A lone tryptophan marks the site considered here on the bacterial small ribosomal subunit protein bS16. It sits in a helix, beside strands that mix hydrophobic and acidic side chains. The binder is a nanobody of 118 residues.

Target sequence: MSVKIRLKRMGMKKKPFYRVVVADERSPRDGRFIEEIGYYDPMTEPATVKIDVESAKQWLKNGAQPTDTARVLLKKSGVIEG

Starting nanobody: QLQLVESGGGLVQAGGSLRLSCTASGSISNMGWFRQGPGKEREFVASIQWYDGSTYYADSVKGRFTISRDNAKNTLYLQMNSLKSEDTAVYYCAARARVYGEVSRRHWGKGTRVTVSS

The two are predicted to dock like this:
């Protein structure tokens, strides 16, 4: 079973807020998830990125694949190099 | 503030069963089980979303382990059937507190040892 780290959009129209979640790849992007491991608030200045680094690293070691957008946040948080 | 108390570990023969439990003190959003075998990294076993009861399992335990909850007792269970020597590990209960407006860190229990003899 394939597991992804991806962003789930929350918040109101024109006021986006994203949860960083671990989910089954077959689940809809904005649907159910296994675990929330962080959030991204683009509306703050500077934008807020909060990631549970320990959990993210553990999921990566367990085979989770980040989406391109999640990967950017993981790099910013020091979970992965780049 | 969030405290987790595990029980149910022990020594069991291959093919046997054990049931682990973990009671949480406080509001939770997610609970699960992880395990760490000798010389290995801690790995995911199973989890349950508290709000809707959705369950997820690692491939290595699917079909043999069943995670469940008792909302009234704030208690998580792991029924482990058809145990194999590869299941030998310290099993940790993990949970995230329900914290308004923030993602809490994962809290860990002290662990309960499961040893599967051949």
């Amino acid at each position: 079973m394939s597991v992804k780290i991806r962003l789930k959009r929350m918040g109101m129209k024109k006021k986006p807020f994203y949860r960083v979640v671990v989910a089954d790849e077959r689940s809809p992007r904005d649907g159910r998830f296994i675990e929330e491991i962080g959030y991204y608030d683009p509306m703050t200045e500077p934008a807020t990125v909060k990631i549970d680094v320990e959990s993210a690293k553990q999921w990566l070691k367990n085979g989770a694949q980040p989406t391109d957008t999640a990967r950017v946040l993981l790099k910013k948080s020091g979970v992965i190099e780049g | 503030q969030l405290q987790l108390v595990e029980s149910g570990g022990g020594l069991v023969q291959a093919g046997g069963s054990l049931r682990l439990s973990c009671t949480a003190s406080g509001s939770i959003s997610n609970m699960g089980w992880f395990r760490q075998g000798p010389g290995k990294e801690r790995e995911f076993v199973a989890s349950i979303q508290w709000y809707d009861g959705s369950t997820y399992y690692a491939d290595s335990v699917k079909g043999r382990f069943t995670i469940s909850r008792d909302n009234a007792k704030n208690t998580l269970y792991l029924q482990m059937n058809s145990l194999k020597s590869e299941d030998t590990a310290v099993y940790y209960c993990a949970a995230r507190a329900r914290v308004y407006g923030e993602v809490s860190r994962r809290h860990w229990g002290k662990g309960t040892r499961v040893t599967v003899s051949s």

All structures and outcomes come from computation, and none has been measured in an experiment. Residues are numbered sequentially along each chain, without an antibody numbering scheme.

In the starting model, nanobody F44 rests against that tryptophan, target W59, while other side chains reach along the helix and across target residues R32 to G38. Each variant is made from the current lead and compared with it, beginning with the starting nanobody.

## Variant 1: R96K+R106L

Both mutations replace arginines at the ends of the nanobody's CDR3 loop. R96 forms salt bridges with target E35 and D52 and hydrogen bonds with S55 and the E36 backbone, while R106 engages target E35, S55 and Q58.

The variant ranks far worse, and the model cannot place it reliably. Leucine removes a charge and lysine offers fewer hydrogen-bonding groups, so either could be responsible.

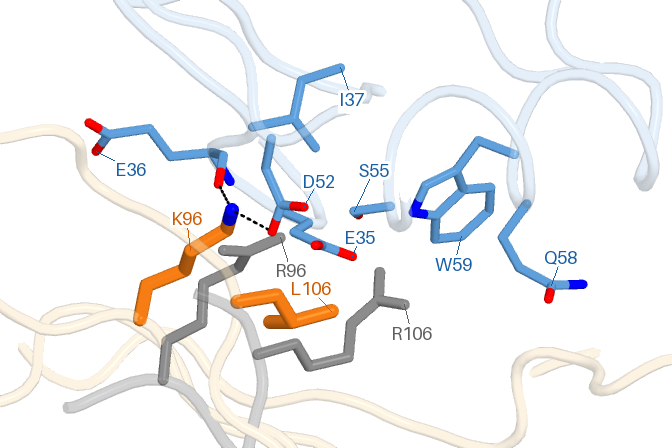
R96K+R106L near target E35, D52, S55 and Q58, with old side chains in gray, new ones in orange and target residues in blue. Here and below, any dashes link polar atoms that lie close in one sampled model; the text goes by what most predictions agree on, which may be fewer bonds.

## Variant 2: N30I+Y51S

N30, in CDR1, hydrogen bonds to the backbone of target I34. Y51, in CDR2, only grazes target F33.

This pair ranks better and becomes the current lead. I30 lies against target E35, S51 makes no lasting contact, and nanobody E41 no longer packs against target K61. The new nonpolar contact may help, though its effect cannot be separated from that of removing the tyrosine.

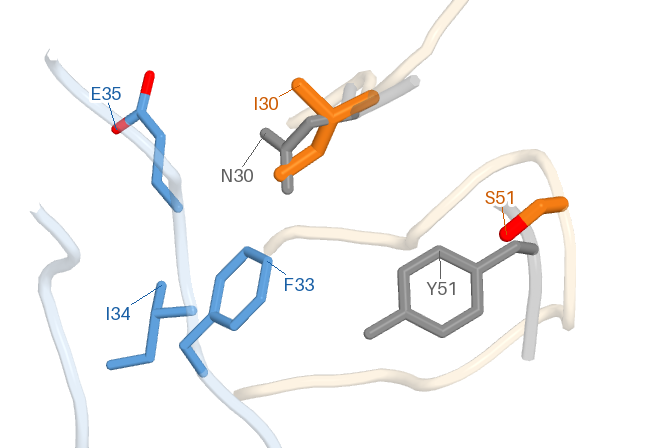
N30I+Y51S beside target F33, I34 and E35.

## Variant 3: R106Q

In the current lead, nanobody R106 pairs with target E35, leans on S55 and hydrogen bonds to Q58. Glutamine is also polar, but shorter and neutral.

This single mutation ranks far worse and leaves the binding orientation uncertain. The position probably needs arginine's charge, its reach or both.

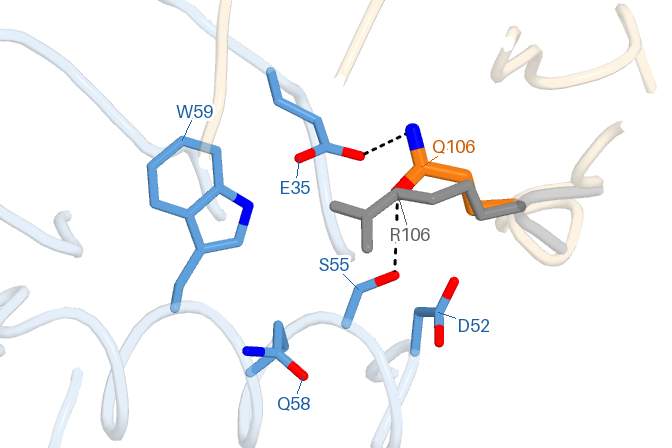
R106Q with target E35, S55 and Q58.

## Variant 4: R96S+R105E

Nanobody R96 spans target E35 and D52, whereas R105, also in CDR3, only brushes D52.

The result ranks far worse, with no dependable model of the complex. Serine cannot form the salt bridges, and glutamate adds negative charge near an acidic patch, so both mutations may contribute.

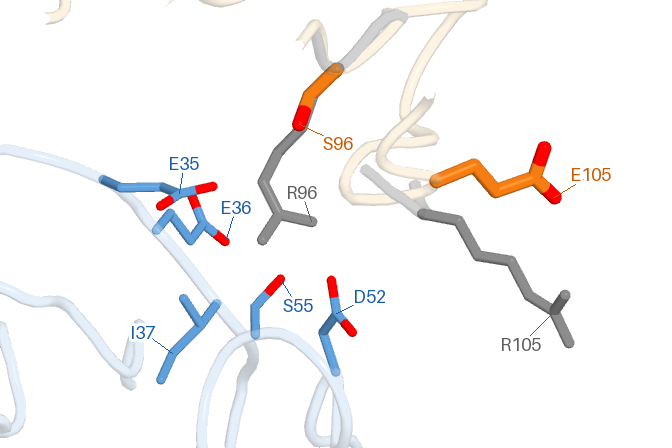
R96S+R105E overlaid on the current lead's pose, near target E35, D52 and S55.

## Variant 5: R96Q+R106T

Neutral polar residues replace the nanobody arginines that share target E35 and S55.

Ranking far worse, this variant finds no clear position on the target. Hydrogen-bonding groups on shorter, uncharged side chains appear to be a poor substitute here.

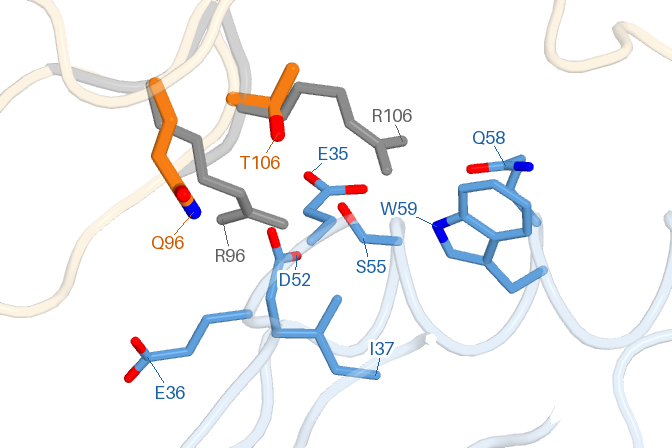
R96Q+R106T superimposed on the current lead's pose, with target E35, D52, S55 and Q58.

## Variant 6: I30T+S54T

Nanobody I30 rests on target E35, while S54, in CDR2, has no stable partner in the current lead.

With threonine at both positions, the design ranks worse. T54 gains packing and a hydrogen bond with target R32, but T30 loses steady contact. The loss at position 30 plausibly outweighs any gain at 54.

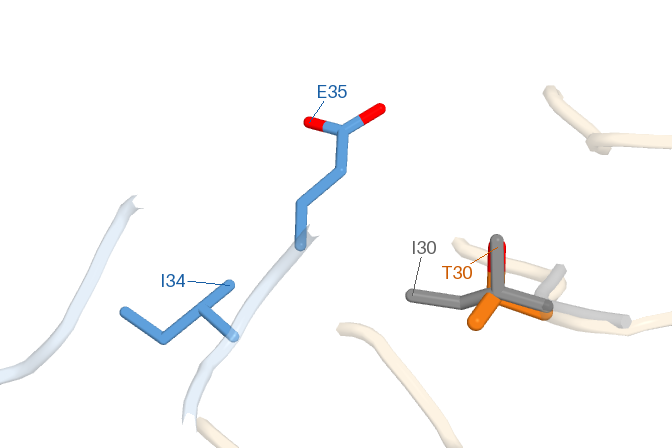
I30T next to target I34 and E35.

## Variant 7: Q49Y+Y56R

These positions flank the CDR2 loop. Q49 lightly touches target F33 and I34, while Y56 covers target R32, F33 and I34 and hydrogen bonds to the F33 backbone.

The combination ranks far worse. Y49 meets target F33 and the I34 backbone, and R56 keeps the tyrosine's contacts but puts a positive charge close to target R32. Elsewhere, nanobody R42 gains a backbone hydrogen bond to target Q58, while nanobody I30 and F34 lose their packing. Charge repulsion and a shifted fit are both possible causes.

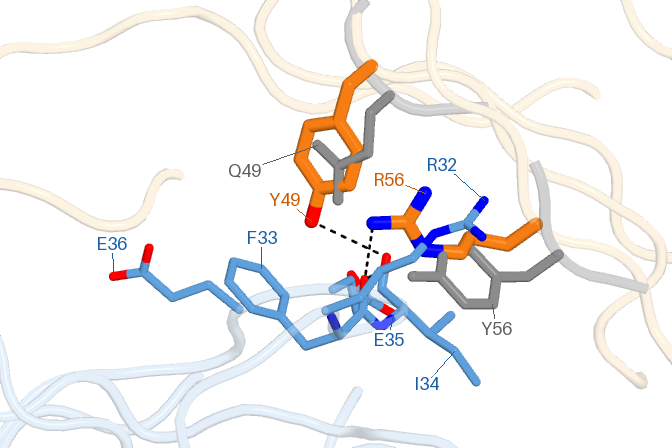
Q49Y+Y56R alongside target R32, F33 and I34.

## Variant 8: R96G

Glycine removes the nanobody side chain that links target E35, D52, S55 and the E36 backbone.

The variant ranks far worse, and no trustworthy arrangement of the complex emerges. Because nothing else changes, this ties the loss to position 96, most likely through its polar network, although added backbone flexibility could also matter.

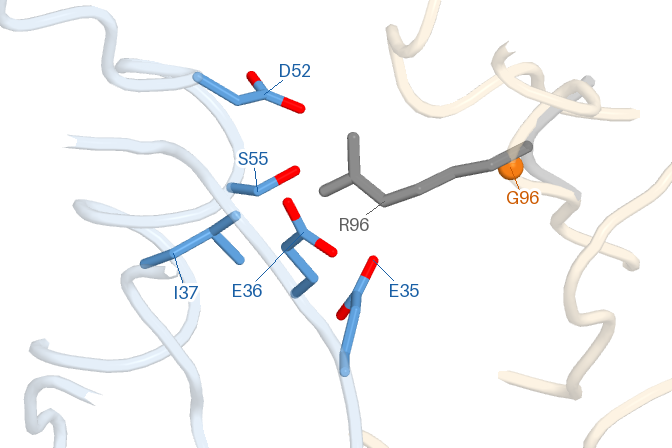
R96G placed on the current lead's pose, with target E35, E36, D52 and S55.

## Variant 9: Y56A+R96H

Nanobody Y56 lies across target R32 to I34, and R96 pairs with target E35 and D52.

Replacing both gives a design that ranks far worse and cannot be positioned with confidence. Alanine offers little packing surface, and histidine is shorter than arginine and mostly neutral, so both patches probably suffer.

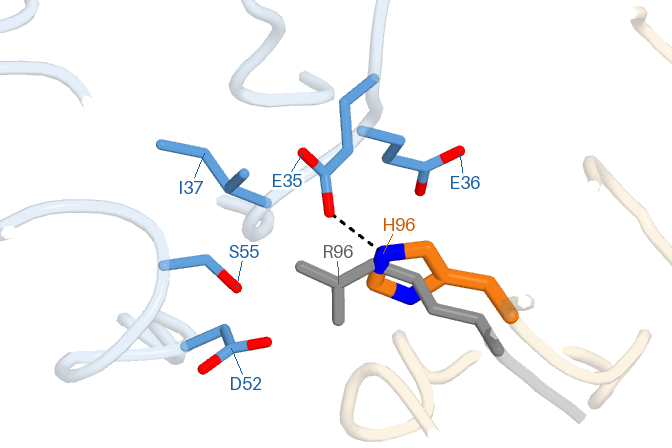
R96H among target E35, D52 and S55.

## Variant 10: S54T

This mutation adds a methyl group to nanobody S54, which makes no persistent target contact.

The ranking is essentially unchanged, and the current lead stays. T54 merely skims target R32. Since S54T is neutral alone, I30T is the likelier cause of the decline in variant 6.

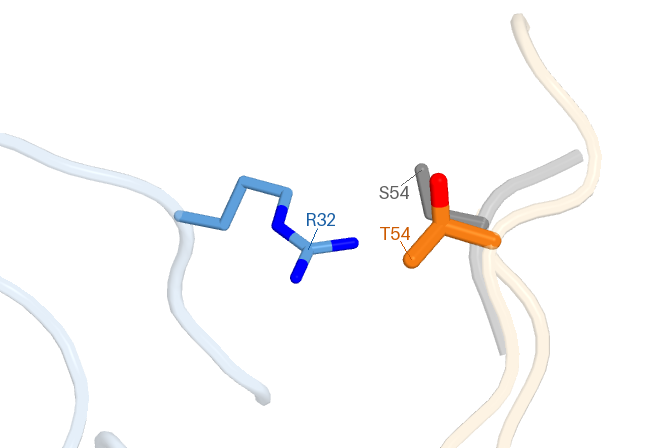
S54T near target R32.

## Variant 11: S47H+R96E

S47, in the framework just before CDR2, makes marginal contact with target I34. The second mutation reverses the charge that faces target E35 and D52.

Together they rank far worse, with no reliable binding orientation. Repulsion between E96 and the target's carboxylates would explain this, so little can be learned about H47.

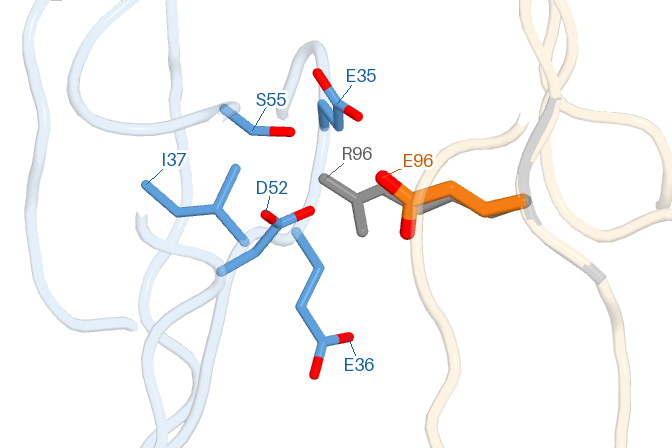
R96E overlaid on the current lead's pose, near target E35, D52 and S55.

## Variant 12: I30G+G101M

Nanobody I30 packs against target E35, and G101, in CDR3, just reaches target Y39.

This variant ranks worse. M101 finds target F17 and nanobody R96 adds packing against target D52, but G30 has no steady contact and nanobody R42 loses a backbone hydrogen bond to target N62. As in variant 6, giving up isoleucine may cost more than the new contacts return, though losing a flexible CDR3 glycine could contribute.

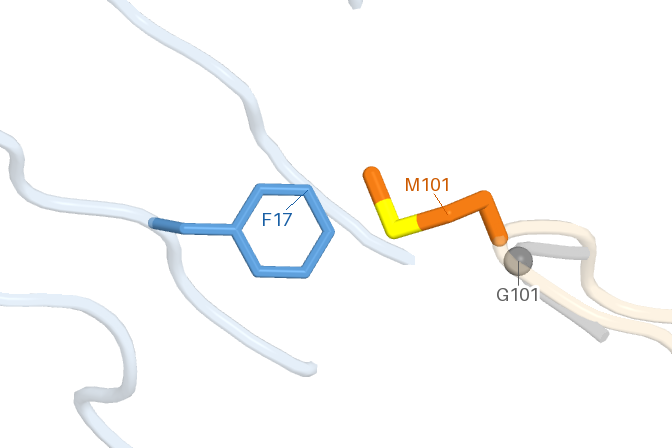
G101M with target F17.

## Variant 13: I30L+R96S

Both nanobody residues touch target E35, I30 by packing and R96 by a salt bridge. R96 also reaches target D52, S55 and E36.

The pair ranks far worse, and its placement is unresolved. Given the result for R96G, losing arginine is a more probable cause than the conservative change to leucine.

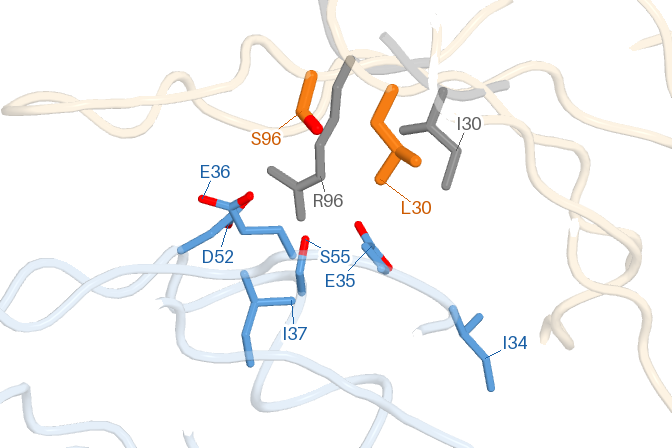
I30L+R96S superimposed on the current lead's pose, with target I34, E35, D52 and S55.

## Variant 14: Y100P+S104A

Both mutations fall in CDR3. Y100 has no regular contact with the target, and S104 only grazes target D52.

The design ranks better, so both mutations join N30I+Y51S in the current lead. The contacts do not explain the gain, since P100 still has no stable partner and A104 still grazes target D52. Proline might stiffen the loop in a useful shape, but that is conjecture.

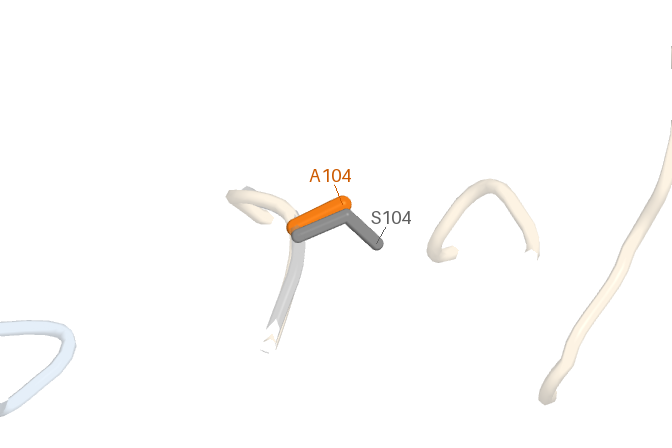
S104A, with no target residue close enough to be drawn.

## Variant 15: Y56Q+R96N

Nanobody Y56 now packs against target F33 and I34 and hydrogen bonds to the F33 backbone. R96 holds target E35, D52 and S55.

With amides at both positions, the variant ranks far worse and yields no convincing complex. It probably lacks both the hydrophobic surface and the positive charge that suit these patches.

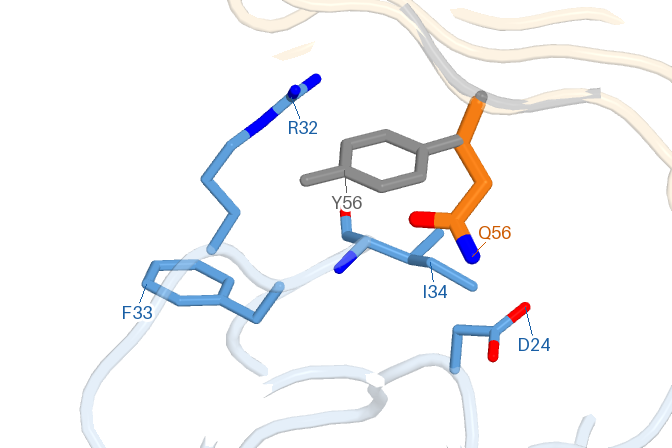
Y56Q placed on the current lead's pose, beside target R32, F33 and I34.

## Variant 16: I30T+R96K

Threonine replaces nanobody I30, which rests on target E35. Lysine preserves the charge of R96, the partner of target E35, D52 and S55.

This too ranks far worse. K96 keeps the salt bridges and reaches the target's E36 backbone, but lacks the hydrogen bond to S55. T30 only brushes target I34, and nanobody V103 shifts from target E36 and I37 to Y39, K50 and D52. Charge alone may be insufficient at position 96, although I30T probably shares the blame.

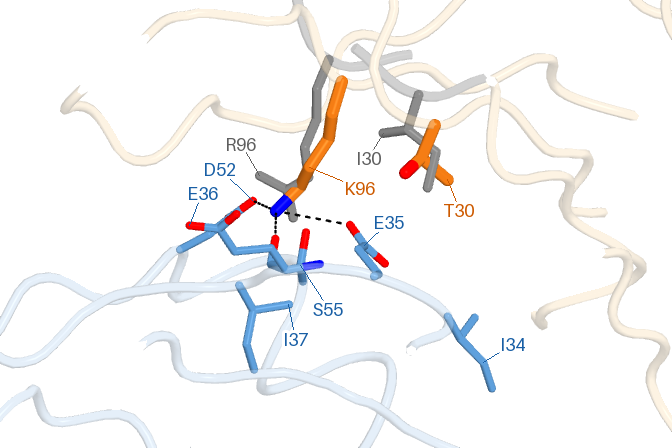
I30T+R96K near target I34, E35, D52 and S55.

## Variant 17: S47R

A long, charged side chain replaces the small framework serine that scarcely reaches target I34.

The mutation ranks better and is carried into the current lead. R47 hydrogen bonds to the backbone of target F33 and I34, and nanobody T55 gains a backbone hydrogen bond to target R32. Arginine's reach probably accounts for the improvement. It comes despite lost packing by nanobody I30 and F34, the loss of F44's contact with target M1, and the approach of nanobody D59 to the similarly charged target D24.

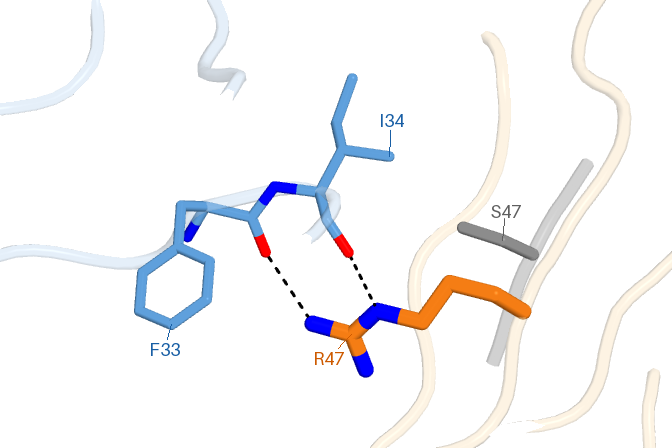
S47R beside target F33 and I34.

## Variant 18: Y56I+E102A

Nanobody Y56 lies against target R32, F33 and I34, while E102, in CDR3, has only a glancing contact with target Y39.

The variant ranks about the same, and neither mutation is kept. I56 covers the same target residues, and A102 has no steady contact. In this background, a sizeable hydrophobic side chain seems sufficient at position 56, even without an aromatic ring.

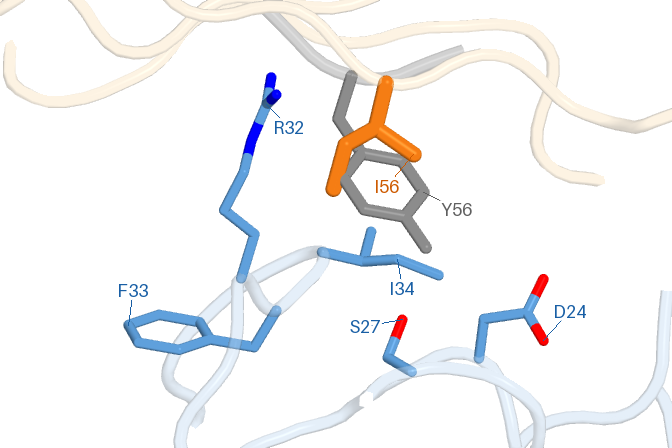
Y56I with target R32, F33 and I34.

## What the predictions favor

The best design is variant 17, which carries N30I+S47R+Y51S+Y100P+S104A. It ranks far better than the start, and its interface is predicted with confidence.

Final nanobody: QLQLVESGGGLVQAGGSLRLSCTASGSISIMGWFRQGPGKEREFVARIQWSDGSTYYADSVKGRFTISRDNAKNTLYLQMNSLKSEDTAVYYCAARARVPGEVARRHWGKGTRVTVSS

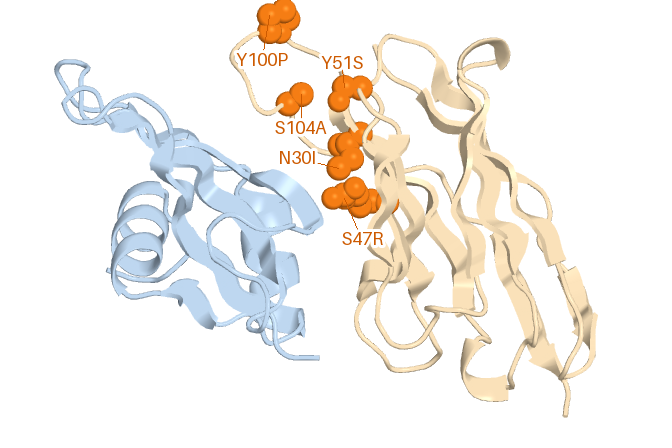
The final complex, with the target in pale blue, the nanobody in pale orange and side chains that differ from the start as orange spheres.

Above all, the predictions favor arginine at nanobody positions 96 and 106, facing the target patch formed by E35, D52 and S55. Every variant that replaces either ranks far worse. Arginine is also favored at position 47, where it can donate hydrogen bonds to the backbone of target F33 and I34.

Hydrophobic contacts surround these polar ones. Position 56 suits tyrosine or, apparently, isoleucine against target R32 to I34. Nanobody F44 covers target I34 and W59, and V103 lies along target E36 to G38, though neither position is varied here. Isoleucine looks preferable to threonine or glycine at position 30, but that evidence comes from paired mutations, and its packing is absent from the final model.

For predicted binding, the changes to avoid are shortening, neutralizing or reversing the charge of the arginines at 96 and 106 and, less certainly, placing a positive charge at position 56 beside target R32.